The target is the autoproteolytic subunit of translesion error-prone DNA polymerase V, from Gammaproteobacteria.

Target sequence: MTIGHGGKRSGAGRKKGSGAFGEATKVVRIPESQVDTVKQWLDNYKQNLSDASLQQLDALSGMVEEAEQLLPLYSHKVIAGFPSPADDFVEARLDLNEKLAPNRHSSFLLKVQGDSMRDAGIFDGDILVVDRSQSPQSGKIVIAALDGELTVKRLAIRQDGTFLLPENPDYPEIKVSEENDMVIWGVVTSCIHQF

Starting minibinder: DDGEVDLYIYVYRRDGRLLIVVFFLARRRNEDDGNIYYQIEVLVYRLDADGEYRKVMEDLFYAFSRRSAERFIEWLAEYLYDEYLARQ

Co-folded model of the target and the binder:
């Protein structure tokens, strides 16, 4: 984020991830069978509102003046998940992507930096096809954010913990501890090596 | 957990625009190895000042603890506010 960029932190109140009417956000547990109903309601939200109703949704703008902070690697990846130079590249390769990325609606491309996965055939500069819809399983090559830094590694879920394994003996295994935040962004399904 | 999903909704408003960020957090068991993971689905909708309303993002993420998933949800909601509303 540029979390620090939006004229933030000037509000008198605390930051709110507030509900639709300016209240603090609460976690609501719903049956999974109702998820599509909620999605349909959200998709049709505009049709259910008038201009007067939109005025009733007024919430504190810029609820918190955001400090500059922990934006570096996540912002790069999240921004690339929308129309980006990588998306232009993917569109030029649509026919090939049907073979390499059968779930192309849930897949994105990522360029590799480094050689920690060399022995898996993944080299610096390669393009990875990453499927967000595949559940992470032990043995899969994943894109993981570990404490805010993106990496490509092999996931190993063992009796004594979860590990991110390089495929290069020059790099150490990484044991993910309770003090680390690890989020899997997707499973690597293909690698495209260009000469 | 089976059959239930935690719903997180963040609503932001700025300069006549509205951003709705919705997370579906579900506890899953991998049928192949029995490991528990948390699936985080995010949908982002924006209503612009000219009245145009659209879904501007949808994505999936995974974590191996509820704590990590919820911390990520909080971080991502703030990030998305800045990217889709505060900057623009």
């Amino acid at each position: 984020m540029t979390i620090g960029h939006g004229g933030k932190r000037s509000g008198a109140g605390r930051k709110k991830g507030s509900g639709a009417f300016g209240e603090a956000t609460k976690v609501v547990r719903i049956p999974e069978s109702q998820v599509d109903t909620v999605k349909q309601w959200l998709d049709n939200y505009k049709q259910n509102l008038s201009d007067a109703s939109l005025q009733q949704l007024d919430a504190l703008s810029g609820m918190v003046e955001e400090a500059e902070q922990l934006l570096p690697l996540y912002s790069h990846k999240v921004i690339a998940g929308f129309p980006s130079p990588a998306d232009d590249f993917v569109e030029a390769r649509l026919d090939l992507n049907e073979k390499l990325a059968p779930n192309r609606h849930s897949s994105f491309l990522l360029k590799v930096q480094g050689d920690s996965m060399r022995d898996a055939g993944i080299f610096d500069g390669d393009i990875l096809v990453v499927d967000r819809s595949q559940s992470p399983q032990s043995g899969k090559i994943v894109i993981a954010a570990l404490d805010g830094e993106l990496t490509v590694k092999r996931l190993a879920i063992r009796q004594d913990g979860t590990f991110l394994l390089p495929e290069n003996p020059d790099y150490p295994e990484i044991k993910v501890s309770e003090e680390n935040d690890m989020v899997i962004w997707g499973v690597v399904t293909s690698c495209i090596h260009q000469f | 957990d089976d059959g239930e999903v935690d719903l997180y909704i963040y609503v932001y408003r700025r300069d006549g625009r509205l951003l709705i960020v919705v997370f579906f957090l579900a506890r899953r068991r991998n049928e192949d190895d029995g490991n528990i993971y948390y699936q985080i689905e995010v949908l982002v909708y924006r209503l612009d000042a000219d009245g145009e309303y659209r879904k501007v993002m949808e994505d999936l993420f995974y974590a191996f603890s509820r704590r990590s998933a919820e911390r990520f949800i909080e971080w991502l909601a703030e990030y998305l506010y800045d990217e889709y509303l505060a900057r623009q």

All structures and binding effects described here were computed, and none was measured in a laboratory.

## Step 1: Leu7Lys + Phe24Val + Glu41Met

Against the starting design, these strand substitutions were predicted to make a poorer binder. Leu7 had made a backbone hydrogen bond with target Val28, Phe24 had rested against target Val35, Val38 and Lys39, and Glu41 had formed a salt bridge with that lysine. The variant bound in a different orientation, with Lys7 at target Glu23 and Leu49 and the other two at target Leu57. Losing hydrophobic bulk and a charge pair together probably undermined the original fit.

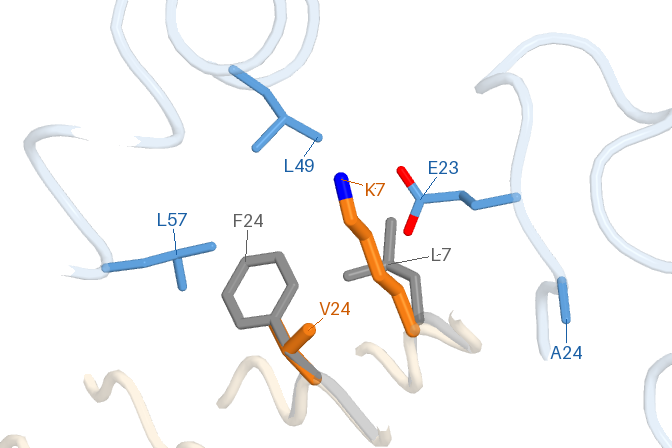
Leu7Lys and Phe24Val near target Glu23, Leu49 and Leu57, with the old binder overlaid on the new pose (old side chains gray, new ones orange, target residues blue). The close-ups each come from a single predicted structure, whose polar contacts are dashed; the description keeps to bonds found in a majority of the models.

## Step 2: Gly3Ile + Phe72Leu + Glu83Phe

In this binder, the combination sharply reduced predicted binding, leaving no reliable model of the complex. Loop residue Gly3 had shared a backbone hydrogen bond with target Glu32. In the binder's helix, Phe72 had lain against target Tyr74 and Val183, while Glu83 had no stable contact. Removing the ring at 72 may have been costly, but the three effects could not be separated.

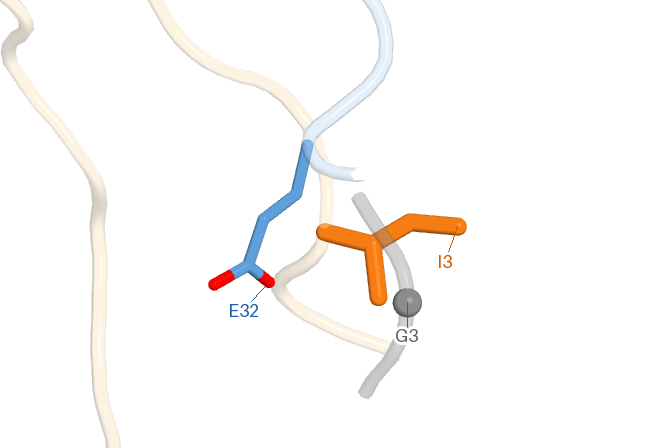
Gly3Ile beside target Glu32.

## Step 3: Phe24Asp + Glu41Asn + Tyr79Pro

With these substitutions, binding was expected to be poorer. Asp24 took over the salt bridge to target Lys39, which Asn41 only grazed, but the packing against target Val35 and Val38 was gone. Pro79 lost the tyrosine's contacts with target Ser75 and Val78, and proline also tends to disrupt helices. As in step 1, stripping the aromatic ring from position 24 plausibly contributed.

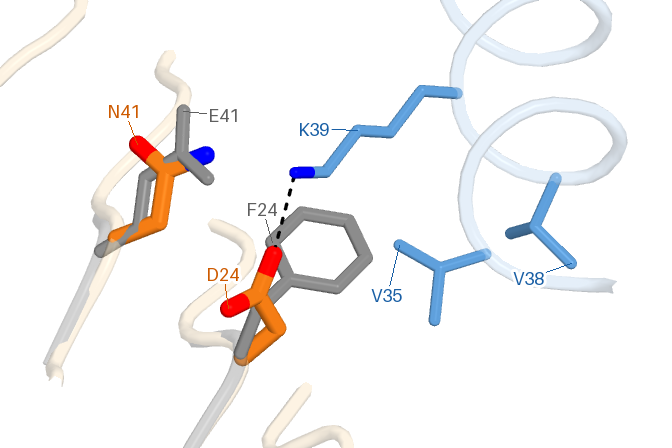
Phe24Asp and Glu41Asn with target Val35, Val38 and Lys39.

## Step 4: Leu47Arg + Glu78Arg

Compared with the current lead, still the starting design, this pair was computed to be equivalent. Strand residue 47 went from no stable contact to brushing target Leu54, and helix residue 78 from brushing target Glu66 to lying against Phe21. Elsewhere a salt bridge to target Asp43 appeared and hydrogen bonds to Thr25 and Lys46 disappeared, perhaps an even trade.

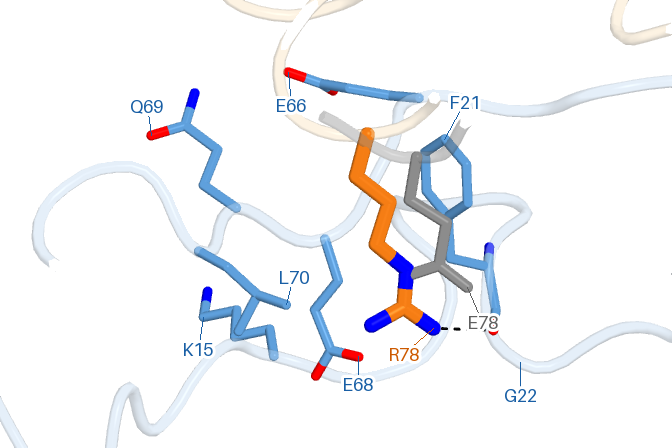
Glu78Arg among target residues including Phe21 and Glu66.

## Step 5: Arg14His + Asp82Ser

Against the current lead, these substitutions were predicted to leave binding about the same. Neither strand position 14 nor helix position 82 held a consistent target contact before or after, which probably explains why removing their charges mattered little.

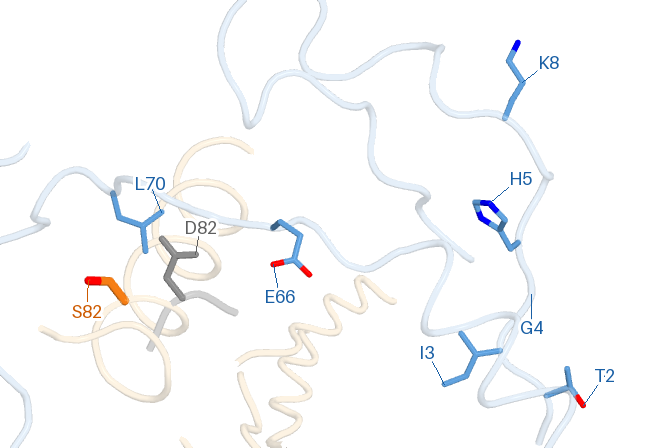
Asp82Ser with target residues including His5, Lys8 and Glu66.

## Step 6: Tyr8Ser + Asn35Trp

These two strand substitutions did not appreciably alter modelled binding. Trp35 kept the asparagine's contact with target Ile157 and also reached Pro136 and Leu155, a hydrophobic patch suited to a large ring. Ser8, however, only skimmed target Val27, where the tyrosine had packed. The gain and loss may have cancelled.

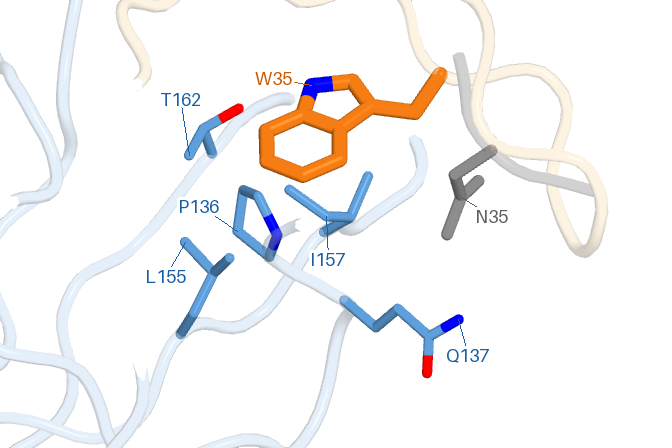
Asn35Trp with target Pro136, Leu155 and Ile157.

## Step 7: Gly3Arg + Val11Ser + Tyr12Ile

With this trio in place, binding was expected to be comparable. Arg3 kept the backbone hydrogen bond to target Glu32 and added a salt bridge to it, though exposed charge pairs often contribute little. On the first strand, Ser11 lost a faint contact with target Ala20, and position 12 stayed unengaged. Glycine was evidently not essential at position 3.

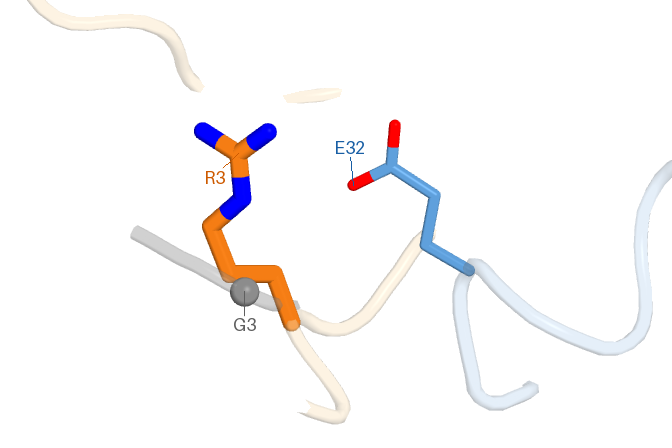
Gly3Arg next to target Glu32.

## Step 8: Asp32Ser + Leu76Val

This pair came out level with the current lead in the predictions. Shortening loop residue 32 reduced a hydrogen bond with target Gln137 to a glancing touch, while Val76 in the helix found target Phe82, which the leucine had not engaged. Either that hydrogen bond was dispensable or the new packing may have compensated.

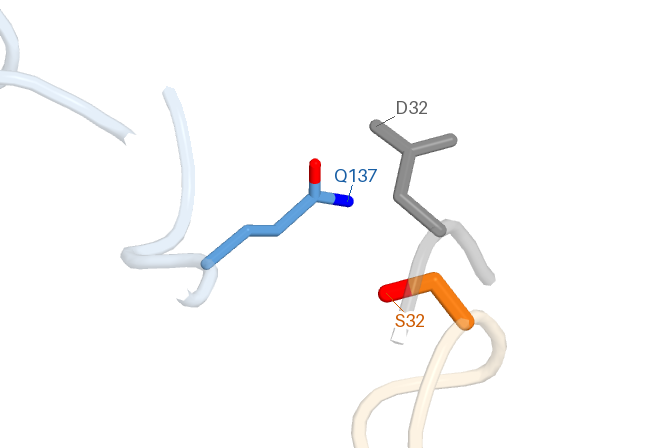
Asp32Ser beside target Gln137.

## Step 9: Asn30His + Arg87Tyr

Relative to the current lead, these substitutions were predicted to give an essentially unchanged binder. Asn30, on the second strand, had hydrogen-bonded to target Gln137. His30 spread across target Ser135, Pro136 and Gln137 and bonded to the Pro136 backbone, while position 87 stayed out of the interface. The broader contact brought no clear benefit, and the starting design remained the lead.

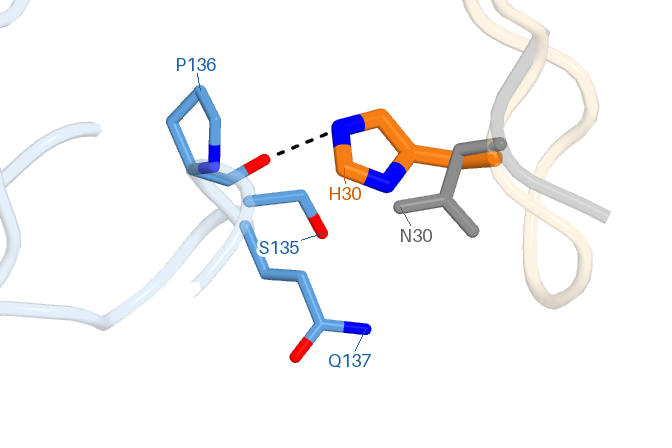
Asn30His with target Ser135, Pro136 and Gln137.

## Step 10: Glu4Trp + Glu74Tyr

In this binder, the pair boosted predicted binding, and the variant became the current lead. On the first strand, Trp4 gave up a salt bridge with target Arg29 but packed along Arg29, Ile30 and Pro31. In the helix, binder Tyr74 reached target Phe21, where the glutamate had had no regular partner.

The binder also shifted, bringing its Arg67 to target Glu178 and Asp181 and its Trp75 onto target Leu73. Burying more surface probably outweighed the lost charge pair, although neither substitution was tested alone.

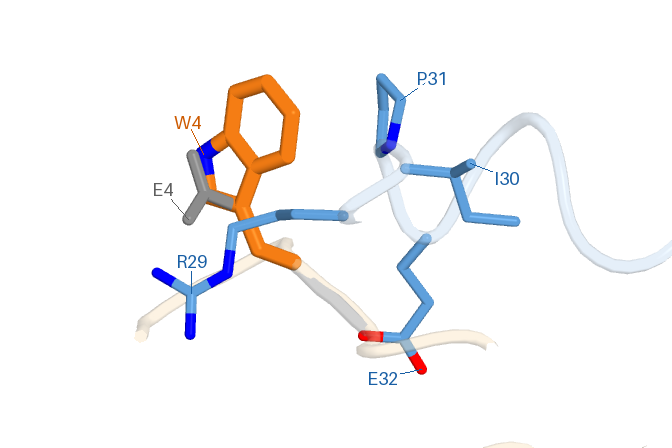
Glu4Trp with target Arg29, Ile30 and Pro31, the old binder overlaid on the new pose.

## Step 11: Tyr8Trp + Ile9Leu

Adding these first-strand substitutions to the new lead was expected to give similar binding. Trp8 held target Val27 but not the tyrosine's other partner, Thr25, and Leu9 lost the isoleucine's contact with target Leu60. Those contacts apparently counted for little, and neither substitution was kept at this step.

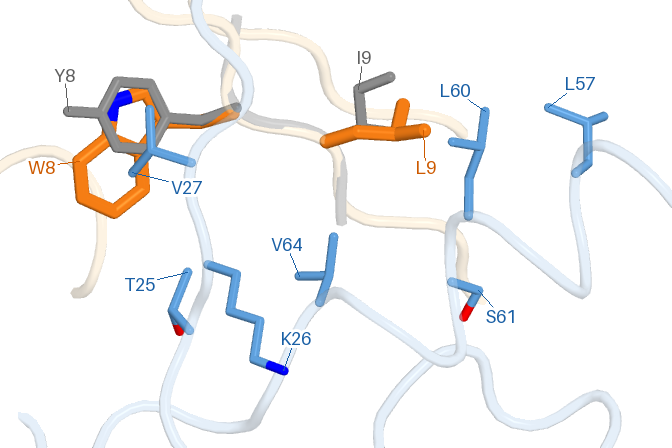
Tyr8Trp and Ile9Leu with target Thr25, Lys26, Val27 and Leu60.

## Step 12: Leu7Met + Phe64Ala + Tyr74Arg

Set against the current lead, this variant was computed to be far worse, and it could not be placed on the target with confidence. Loop residue Phe64 had covered target Pro136, Leu155, Ile157, Met182 and Ile184, a hydrophobic patch that alanine is too small to fill. That is a plausible cause, but the side chains packing on target Val28 (binder Leu7) and Phe21 (binder Tyr74) were replaced too.

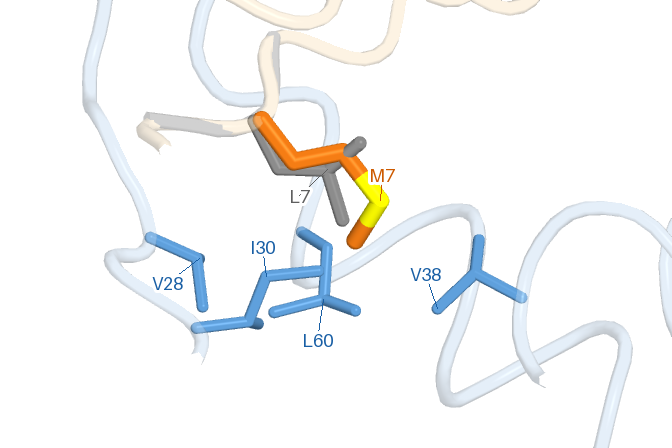
Leu7Met overlaid on the earlier pose, with target Val28, Ile30, Val38 and Leu60.

## Step 13: Ser68Asp + Leu76Tyr

These helix substitutions were predicted to leave the binder on a par with the current lead. Ser68 had hydrogen-bonded to target Asp181. Asp68 put a like charge beside that residue but bonded to the backbone of target Met182, possibly offsetting the repulsion. Position 76 exchanged target Phe82 for Met1.

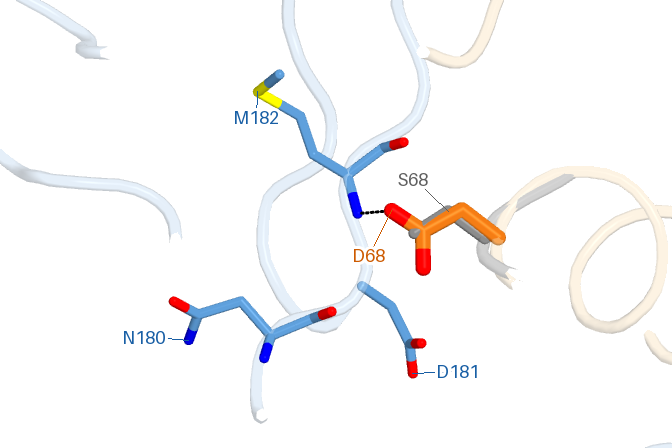
Ser68Asp with target Asn180, Asp181 and Met182.

## Step 14: Asp1Glu + Tyr53Asn

This pair made little difference to modelled binding. The binder's first residue lost only a marginal contact with target Arg29. On the fourth strand, Asn53 gave up packing against target Tyr45 and Lys46, but kept the hydrogen bond to the target backbone at Leu42 and added one at Asp43, which may have made up for the missing ring.

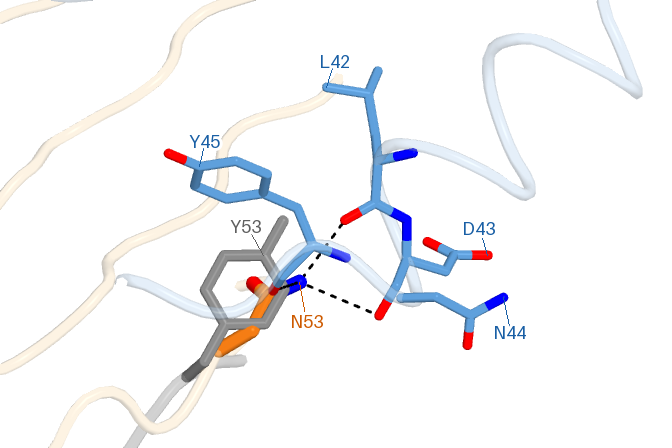
Tyr53Asn with target Leu42, Asp43 and Tyr45, the old binder overlaid on the new pose.

## Step 15: Ile9Leu + Tyr62Trp + Phe64Leu

With these substitutions, binding was expected to be better, and all three were kept. Position 9 traded packing on target Leu60 for a backbone hydrogen bond with Lys26, extending the strand pairing. The same substitution had made no such bond in step 11, so its effect seemed to depend on context.

On the fourth strand, Trp62 preserved the hydrogen bonds to the target backbone at Arg132 and Ile184, while its packing gained Gln134 and dropped Ile184. Leu64 touched target Thr162 and Met182, a smaller footprint than the phenylalanine's. Binder Asp33 and Tyr37 also gained contacts with target Gln137. The improvement may have come from this joint readjustment and cannot be assigned to one substitution.

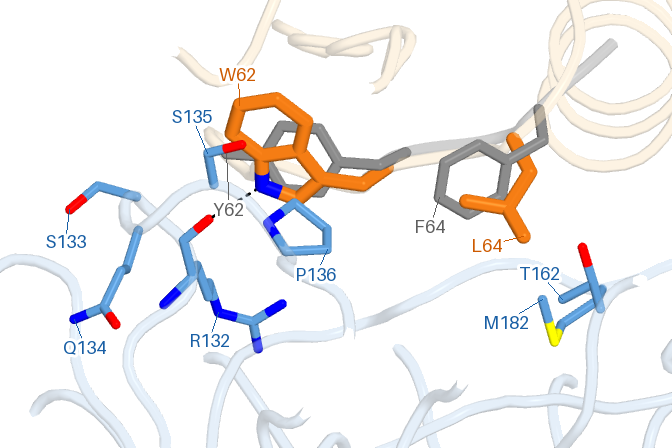
Tyr62Trp and Phe64Leu with target Arg132 to Pro136, Thr162 and Met182.

## The resulting design

The best design carried Glu4Trp + Ile9Leu + Tyr62Trp + Phe64Leu + Glu74Tyr and was predicted to bind far better than the start.

Final sequence: DDGWVDLYLYVYRRDGRLLIVVFFLARRRNEDDGNIYYQIEVLVYRLDADGEYRKVMEDLFWALSRRSAERFIYWLAEYLYDEYLARQ

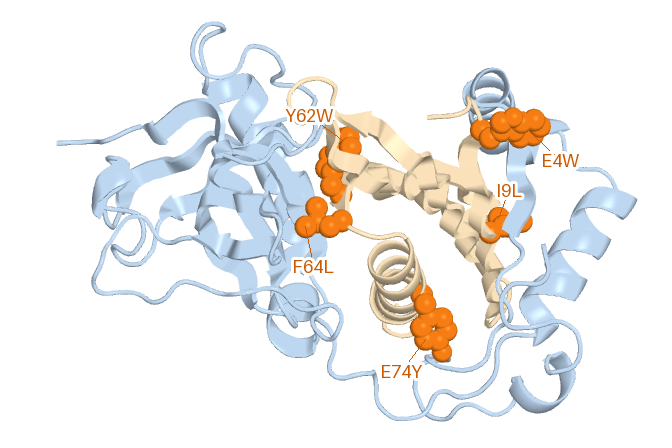
The final complex, with the target pale blue, the binder pale orange and side chains that differ from the start as orange spheres.

The predictions favored a binder whose residues 3, 5, 7 and 9 paired backbone to backbone with target Glu32, Ile30, Val28 and Lys26, with a large aromatic at 4 over target Arg29 to Pro31. Against the target helix from Val35 to Lys46, the favored design kept hydrophobic Ile20, Val22 and Phe24, plus an acid at 41 for target Lys39.

Across the rest of the site, it used an acid at 59 for target Arg132, aromatics at 61 and 62 for target Val183, Trp185 and Gln134 to Pro136, and a sizeable hydrophobic residue at 64, where leucine sufficed. Aromatics at binder helix positions 72, 74, 75 and 79 covered target residues between Leu71 and Phe82.

The predictions disfavored combinations that removed Phe24 along with Glu41, shrank Phe72, cut position 64 to alanine or put proline at 79. Both variants replacing Leu7 also fared worse, though none of these substitutions was tested alone. Variants that added peripheral charges or rearranged polar contacts at 30, 32, 53 and 68 brought no clear predicted gain.